# Side-chain swaps in a minibinder against FlgN

The target is the flagellar protein FlgN from Bacillaceae: MEALKKLKQTMETMVDAHTRLLDLAKKKRTILVEGNNKELQSLIYRESSCADEIQKLEQERKRYVQEYLLHKGFSGHSFTLEELMKIQDDPTSKTSILFIAKQLRVLIQEITNLNENNQQLIETSLSYLQYSIGMHVRKEPAIGYGPKAGNRFANLLDAKI

The starting design is an 80-residue minibinder: MSDRYLKRAGEIDRRIRIVDFLLPIPPRSRIPRRDRKEIERAAALLQAAREELIIAWALQPMWQFDEKLRRERKERRRRR

Structure prediction before any mutation:
Amino acid sequence: MEALKKLKQTMETMVDAHTRLLDLAKKKRTILVEGNNKELQSLIYRESSCADEIQKLEQERKRYVQEYLLHKGFSGHSFTLEELMKIQDDPTSKTSILFIAKQLRVLIQEITNLNENNQQLIETSLSYLQYSIGMHVRKEPAIGYGPKAGNRFANLLDAKI
Amino acid sequence: MSDRYLKRAGEIDRRIRIVDFLLPIPPRSRIPRRDRKEIERAAALLQAAREELIIAWALQPMWQFDEKLRRERKERRRRR
């Protein structure tokens, strides 16, 4: 089935893209600890590009799943892996797709765990800066910061991530 | 799920706009060099936080796609 071959190829490409994103997530921790803003900005650009690629691949995956199931006489807006596997009658294709889907799940779980850890590190670092900047603003004369600078610093540090 | 991400993204965007901003700290400002570096670091960290949300959003479709499989496996264990 042509739709099924394209689905498998799309999912294999998704494994590659998620593997690259996982590598970036690992590097992000080191860069956050080292405090290098330039390297962090470079990493963010690469993460954005990878995320855009993943979003496009997700659209392809949804389309090929829909095409296959519509060809089999099923209709609906949202098809899941479990619905696809119940309808599919080729054992070799079923085994192959389930294997790739399991690879993706493991990758996504790992990326999610690392992103949560990186988010906690970012929040802790921002909290430290909030305390440090707050100490200096309170000890400085109002001269140099201007009357609105205090409000701007407070607004910067007031929101939580 | 998407409501939660939108709310968090909005909070980060507001903080980014404040830093955006490049709050009028003129070259002749008396803001100490350390404070400027700390503000620059905060701006970089906020951009990184925003990117974490973008990534989480990009992964959302597979969490939904695979989540039903996890539920099916859990149901099978209950029936045994």

The site is largely helical. The binder's long second helix runs across hydrophobic target residues, including L40, I108, I122 and L126, interspersed with charged and polar ones such as K28, E47 and N115. Its first helix and the following loop meet the target's C-terminal stretch. However plausible they look, all structures and binding effects described here are computed, not measured.

## A49L

The predicted binding outlook for A49L is positive. Alanine at this second-helix position touches target I161, whereas leucine lies against target Q119 and I122, plausibly filling space that a methyl group leaves open. Binder R15 also gains a hydrogen bond to target Q119 and a salt bridge with E123. This variant becomes the current lead.

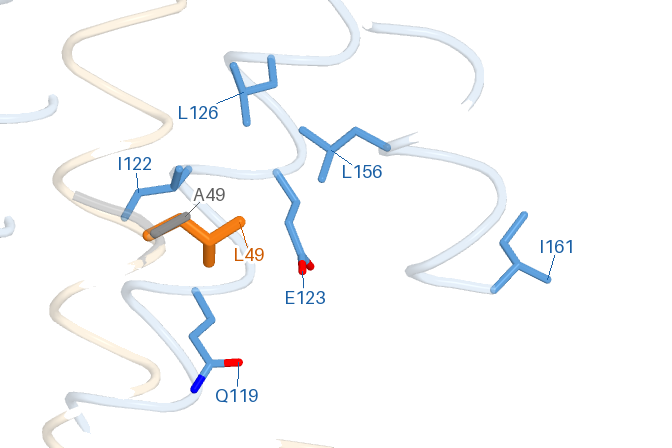
A49L near target Q119, I122, E123 and I161, with the old side chain gray, the new one orange and target residues blue. In every panel, a dashed line is a polar contact in that particular model; the discussion ignores those that don't recur across predictions.

## L69M

L69M yields a binder predicted to grip about as firmly as the current lead. Leucine, in the third helix, rests against target R105, I108 and Q109, while methionine meets T80 and E82 instead. The flexible side chain appears to trade one surface for another, and the swap is not kept.

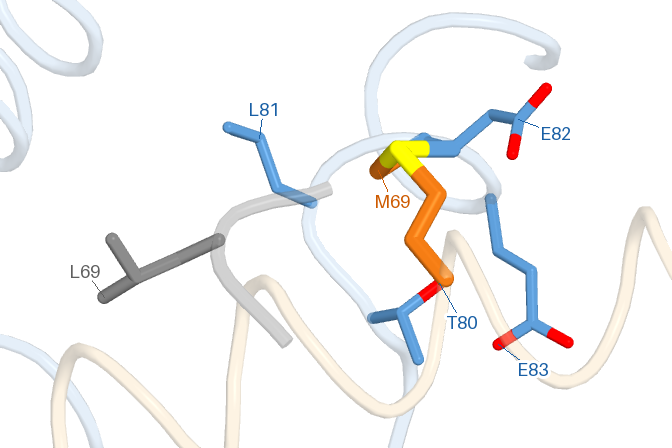
L69M near target T80 and E82, with the old binder overlaid on the new pose.

## E52D

E52D leaves computed affinity essentially unchanged. The shorter aspartate loses a side-chain hydrogen bond to target N115 and contact with N118, but preserves the salt bridge with target K28. That charge pairing may matter more than length. The lead retains glutamate.

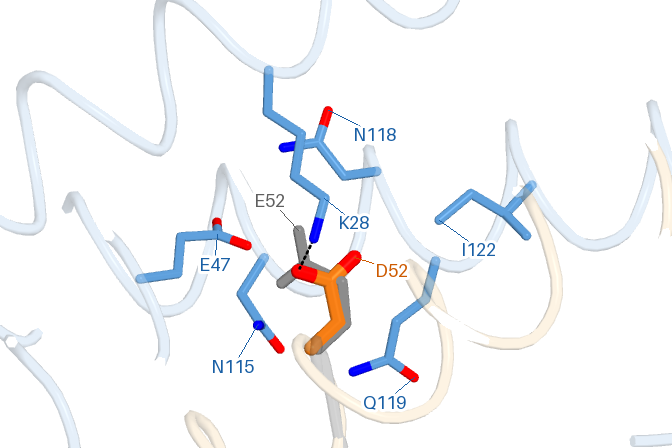
E52D among target K28, E47, N115 and Q119.

## R14E/R15I/A48V/K68Y

For R14E/R15I/A48V/K68Y, the predicted outlook is strongly negative. Isoleucine cannot reproduce binder R15's polar bonds to target Q119 and E123, and meets L156 and K160 instead. V48 touches more of the target but loses the backbone hydrogen bond to K28, while binder E14 and Y68 find no stable partners. The pose shifts, perhaps because branched valine crowds the helix interface, although no swap is isolated. The variant is discarded.

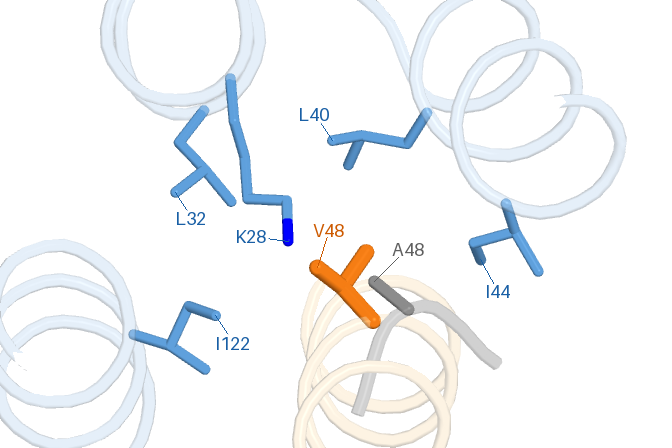
A48V beside target K28, L40, I44 and I122.

## D35Q/I54Y/L59N/W63Y

D35Q/I54Y/L59N/W63Y gives a modelled grip comparable to the current lead's. Polar N59 only grazes target I108, which leucine had rested on, and binder Q35 touches target H136 without the former hydrogen bond. Y63 exchanges tryptophan's contacts with target I108 and T112 for a hydrogen bond to T112, and Y54 bonds to target D52. Gains and losses may cancel; none of the swaps is adopted.

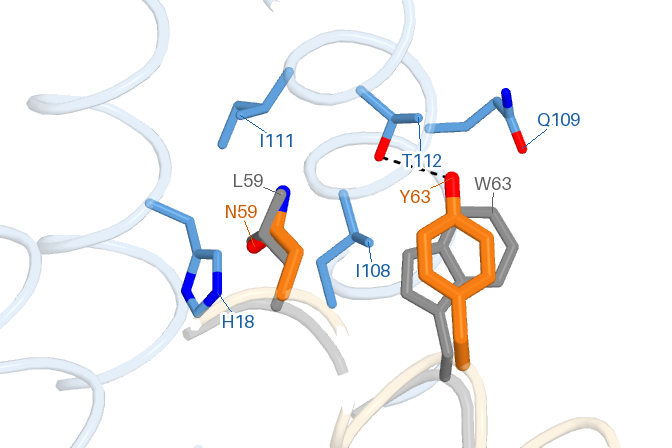
L59N and W63Y near target H18, I108, I111 and T112.

## R41E

R41E has little effect on predicted affinity. Arginine donates hydrogen bonds to target N37 and the L32 backbone, whereas glutamate keeps only the contact with L129. Those bonds seem dispensable, or are offset by new contacts from binder L22 and P26. The lead is unchanged.

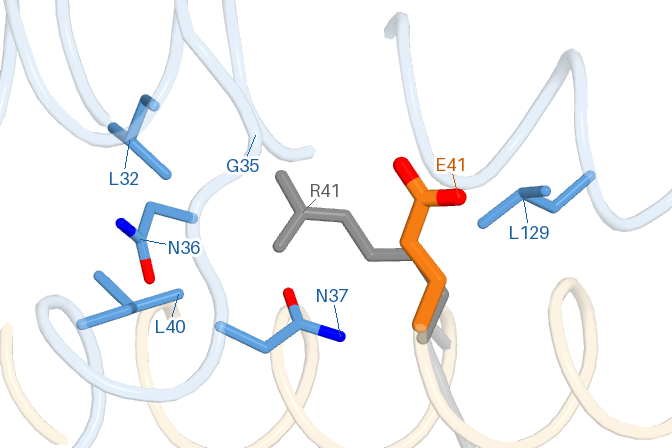
R41E near target L32, G35, N37 and L129.

## I18F/L23T/F65R/E72T

The computed outlook for I18F/L23T/F65R/E72T is negative. Binder F65 sits among target R61, V65, F79, T80 and L81, with a backbone hydrogen bond to L81; arginine holds none of these contacts. T72 loses a hydrogen bond to target Q109, T23 has no lasting contact, and F18 moves from target A159 to R152 and L156. Losing the aromatic ring from a largely nonpolar patch is a plausible but unisolated cause. The set is dropped.

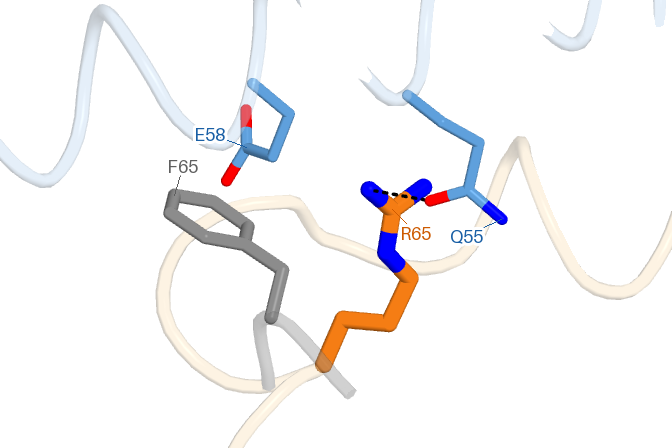
F65R with target Q55 and E58, the old binder overlaid on the new pose.

## L22A/I25L/E52F/L69M

L22A/I25L/E52F/L69M is predicted to grip less firmly than the current lead. F52 still touches target N115 and Q119 but cannot pair with K28. Binder A22 gives up target R152 and L156 for F153, and L25 reaches Y145 and F153. Since L69M is neutral alone, suspicion falls on the other swaps, particularly the lost charge at 52. None is retained.

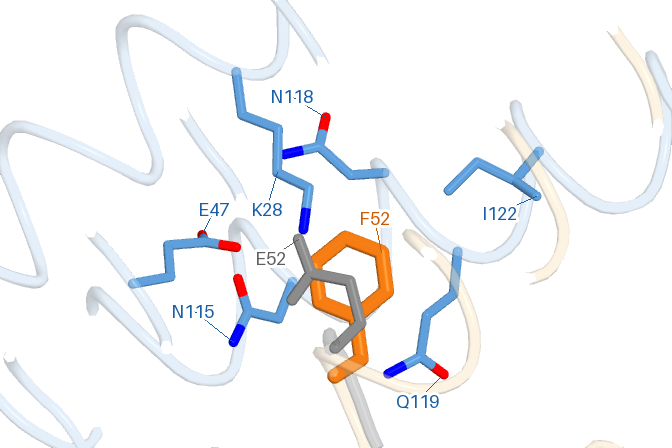
E52F among target K28, E47, N115 and Q119.

## R34D

R34D leaves modelled affinity about where it was. Arginine, early in the second helix, touches target H136 and forms a salt bridge with E140; aspartate makes no persistent contact. The pair probably contributes little, as is common for exposed salt bridges. The lead keeps arginine.

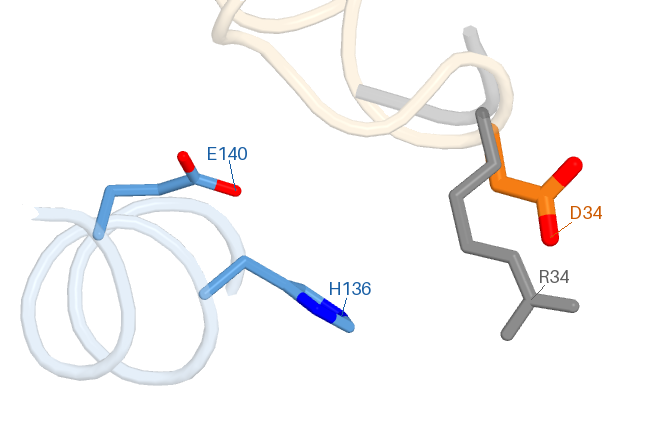
R34D near target H136 and E140.

## L53I

The predicted outlook for L53I is neutral. Both isomers merely brush target Q119, so moving the side-chain branch changes little at the interface. The swap is not carried forward.

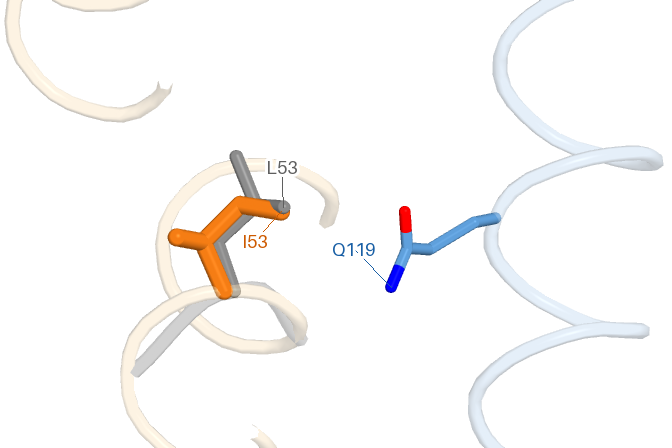
L53I beside target Q119.

## R8A/E38Y/L45F/P61T

R8A/E38Y/L45F/P61T yields a binder expected to hold about as firmly as the current lead, but in a different pose. Binder L45 lies against target I122, S125 and L126, whereas F45 meets N37, L40 and L129. Y38 keeps a hydrogen bond to target S132, while binder A8 and T61 lack stable contacts. Given the rearrangement, this does not show that phenylalanine fits leucine's original place. The lead stands.

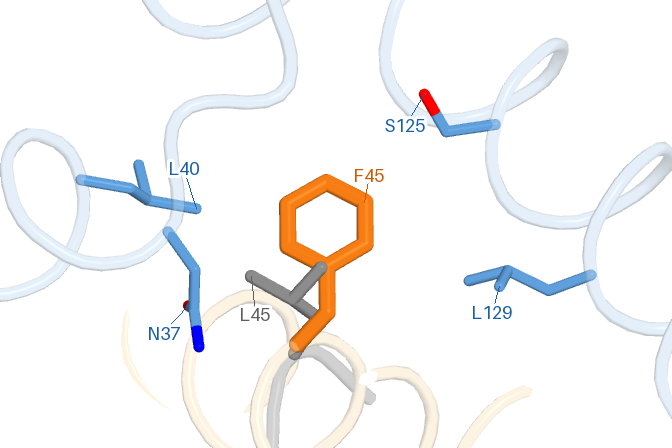
L45F near target N37, L40, S125 and L129, with the old binder overlaid on the new pose.

## R14N

R14N makes no appreciable difference to computed affinity. This first-helix arginine only skims target A159, and asparagine has no regular partner, so there is apparently little to lose. The swap is not kept.

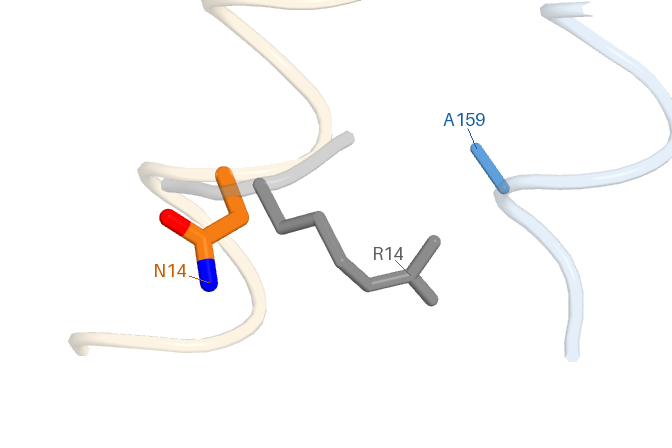
R14N near target A159.

## L22Q/A42Q/A58T/L69E

For L22Q/A42Q/A58T/L69E, the predicted outlook is strongly negative. No reliable placement of the binder emerges, so new contacts cannot be described. In the lead, binder L22 touches target R152 and L156, A42 touches F153, A58 touches Q55, and L69 touches R105, I108 and Q109. Making all these side chains polar, and enlarging both alanines, may spoil the fit. The variant is set aside.

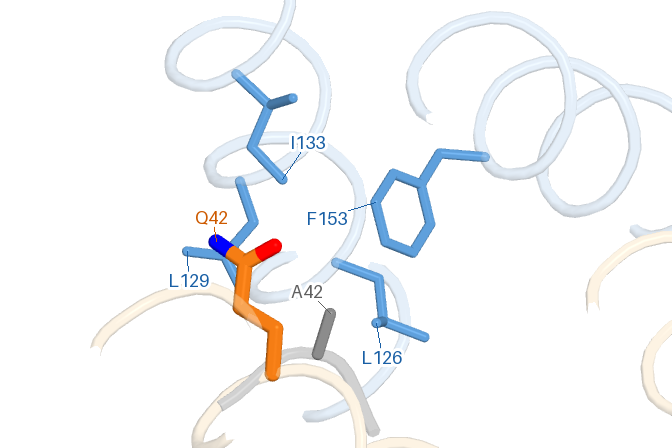
A42Q near target L126, L129, I133 and F153, with the variant overlaid on the earlier design's pose.

## E40L/L53Y/P61V/L69F

E40L/L53Y/P61V/L69F has a weaker modelled grip than the current lead. Binder L40, V61 and F69 keep their predecessors' partners, and Y53 makes fuller contact with target Q119, so the local contacts do not explain the decline. Elsewhere, binder R15 loses its bonds to target Q119 and E123, which may contribute. The swaps are dropped.

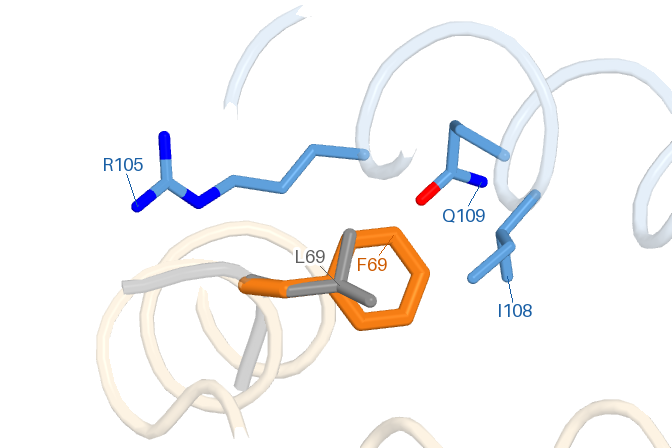
L69F against target R105, I108 and Q109.

## E38Y

E38Y on its own keeps predicted affinity roughly level. Tyrosine retains contact with target L129 and I133 and adds H136, but loses glutamate's hydrogen bond to S132. The extra ring contact may simply compensate for that bond, and the lead keeps glutamate.

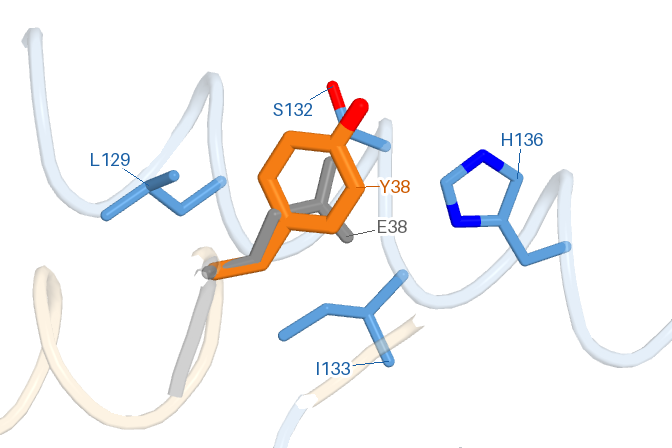
E38Y among target L129, S132, I133 and H136.

## R14K/F21A/L53E/W57R

The computed outlook for R14K/F21A/L53E/W57R is positive, although direct contacts do not account for it. Binder K14 and A21 have no stable target partners, and E53 and R57 only graze target Q119 and Q55. Nearby, binder I18 gains target R152, and L22 moves from R152 and L156 to A149 and F153. Removing peripheral hydrophobic bulk may let the first helix settle differently, and E53 and R57 are spaced to pair along their helix. No single swap can be credited, and the whole variant becomes the current lead.

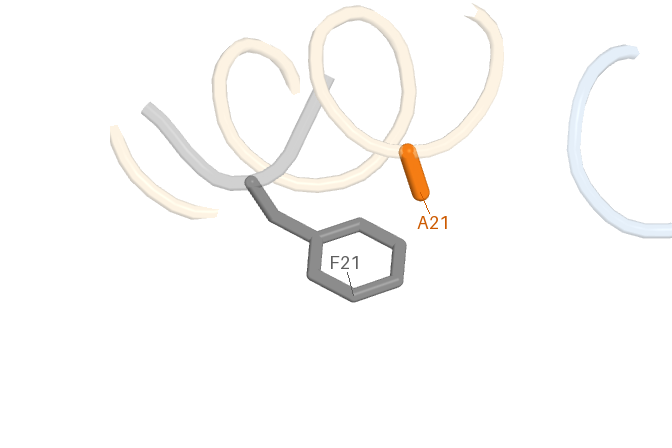
F21A, with the old binder overlaid on the new pose and no target residue close enough to draw.

## A42G/L49F/E52Q/L59Q

A42G/L49F/E52Q/L59Q is predicted to grip less firmly than the current lead. Binder Q52 replaces the salt bridge to target K28 with a hydrogen bond, and polar Q59 loosens the contact with target I111. F49 keeps leucine's partners, while G42, still at the margin of contact, may destabilize the helix. The pose shifts and binder R15 loses target E123. The causes cannot be separated, and the variant is not adopted.

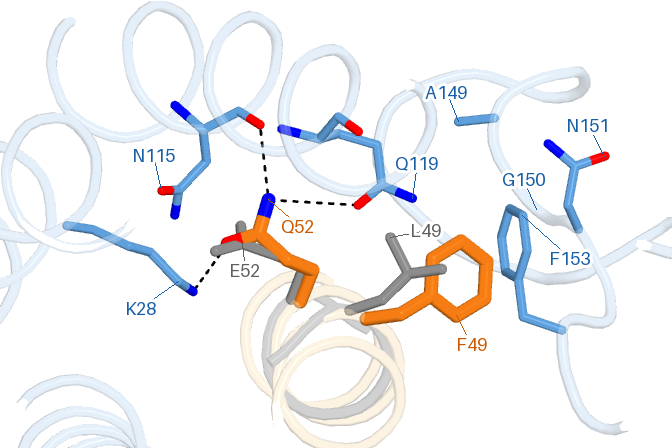
E52Q and L49F with target K28, N115, Q119 and F153.

## The final design

The best design combines A49L with R14K/F21A/L53E/W57R. Its modelled interface is confident, and it is predicted to bind far better than the starting design.

Its sequence is: MSDRYLKRAGEIDKRIRIVDALLPIPPRSRIPRRDRKEIERAAALLQALREEEIIARALQPMWQFDEKLRRERKERRRRR

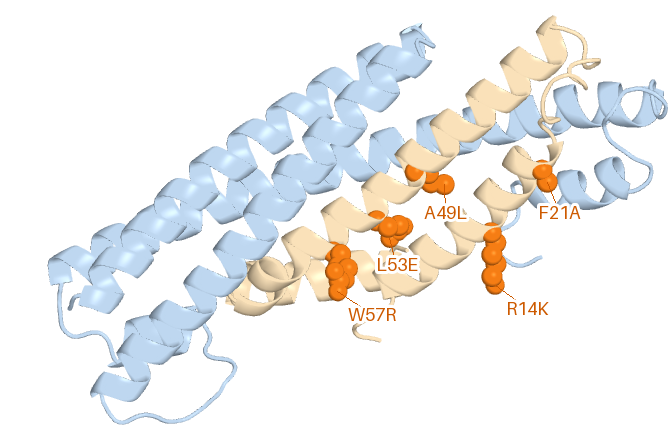
The final complex, with the target pale blue, the binder pale orange and side chains that differ from the start as orange spheres.

## What FlgN wants from a binder

The predictions favor nonpolar side chains along the second helix. Leucine at binder position 49, against target Q119 and I122, is the only gain traced to one swap. Binder L45 and L46 cover target L126, I55 meets L21, M62 and W63 cover I108, and F65 occupies the patch around F79 and L81. Several of these were never varied, so their importance is inferred from the structure.

Among polar contacts, the models favor glutamate or aspartate at binder 52, facing target K28, and arginine at 15, facing E123. Variants that replace these charges are predicted to bind more weakly, though always with other swaps present. The same caveat applies to keeping alanine at 42 and 48, leucine at 22 and phenylalanine at 65. Binder positions 14, 34, 38, 41 and 53 tolerate the single swaps tried, and the peripheral positions 21, 53 and 57 appear to do well without large hydrophobic groups.

The predictions argue against crowding the close-set alanines, removing the charges at 15 and 52, or making the nonpolar contacts at 22, 42, 58 and 69 polar together.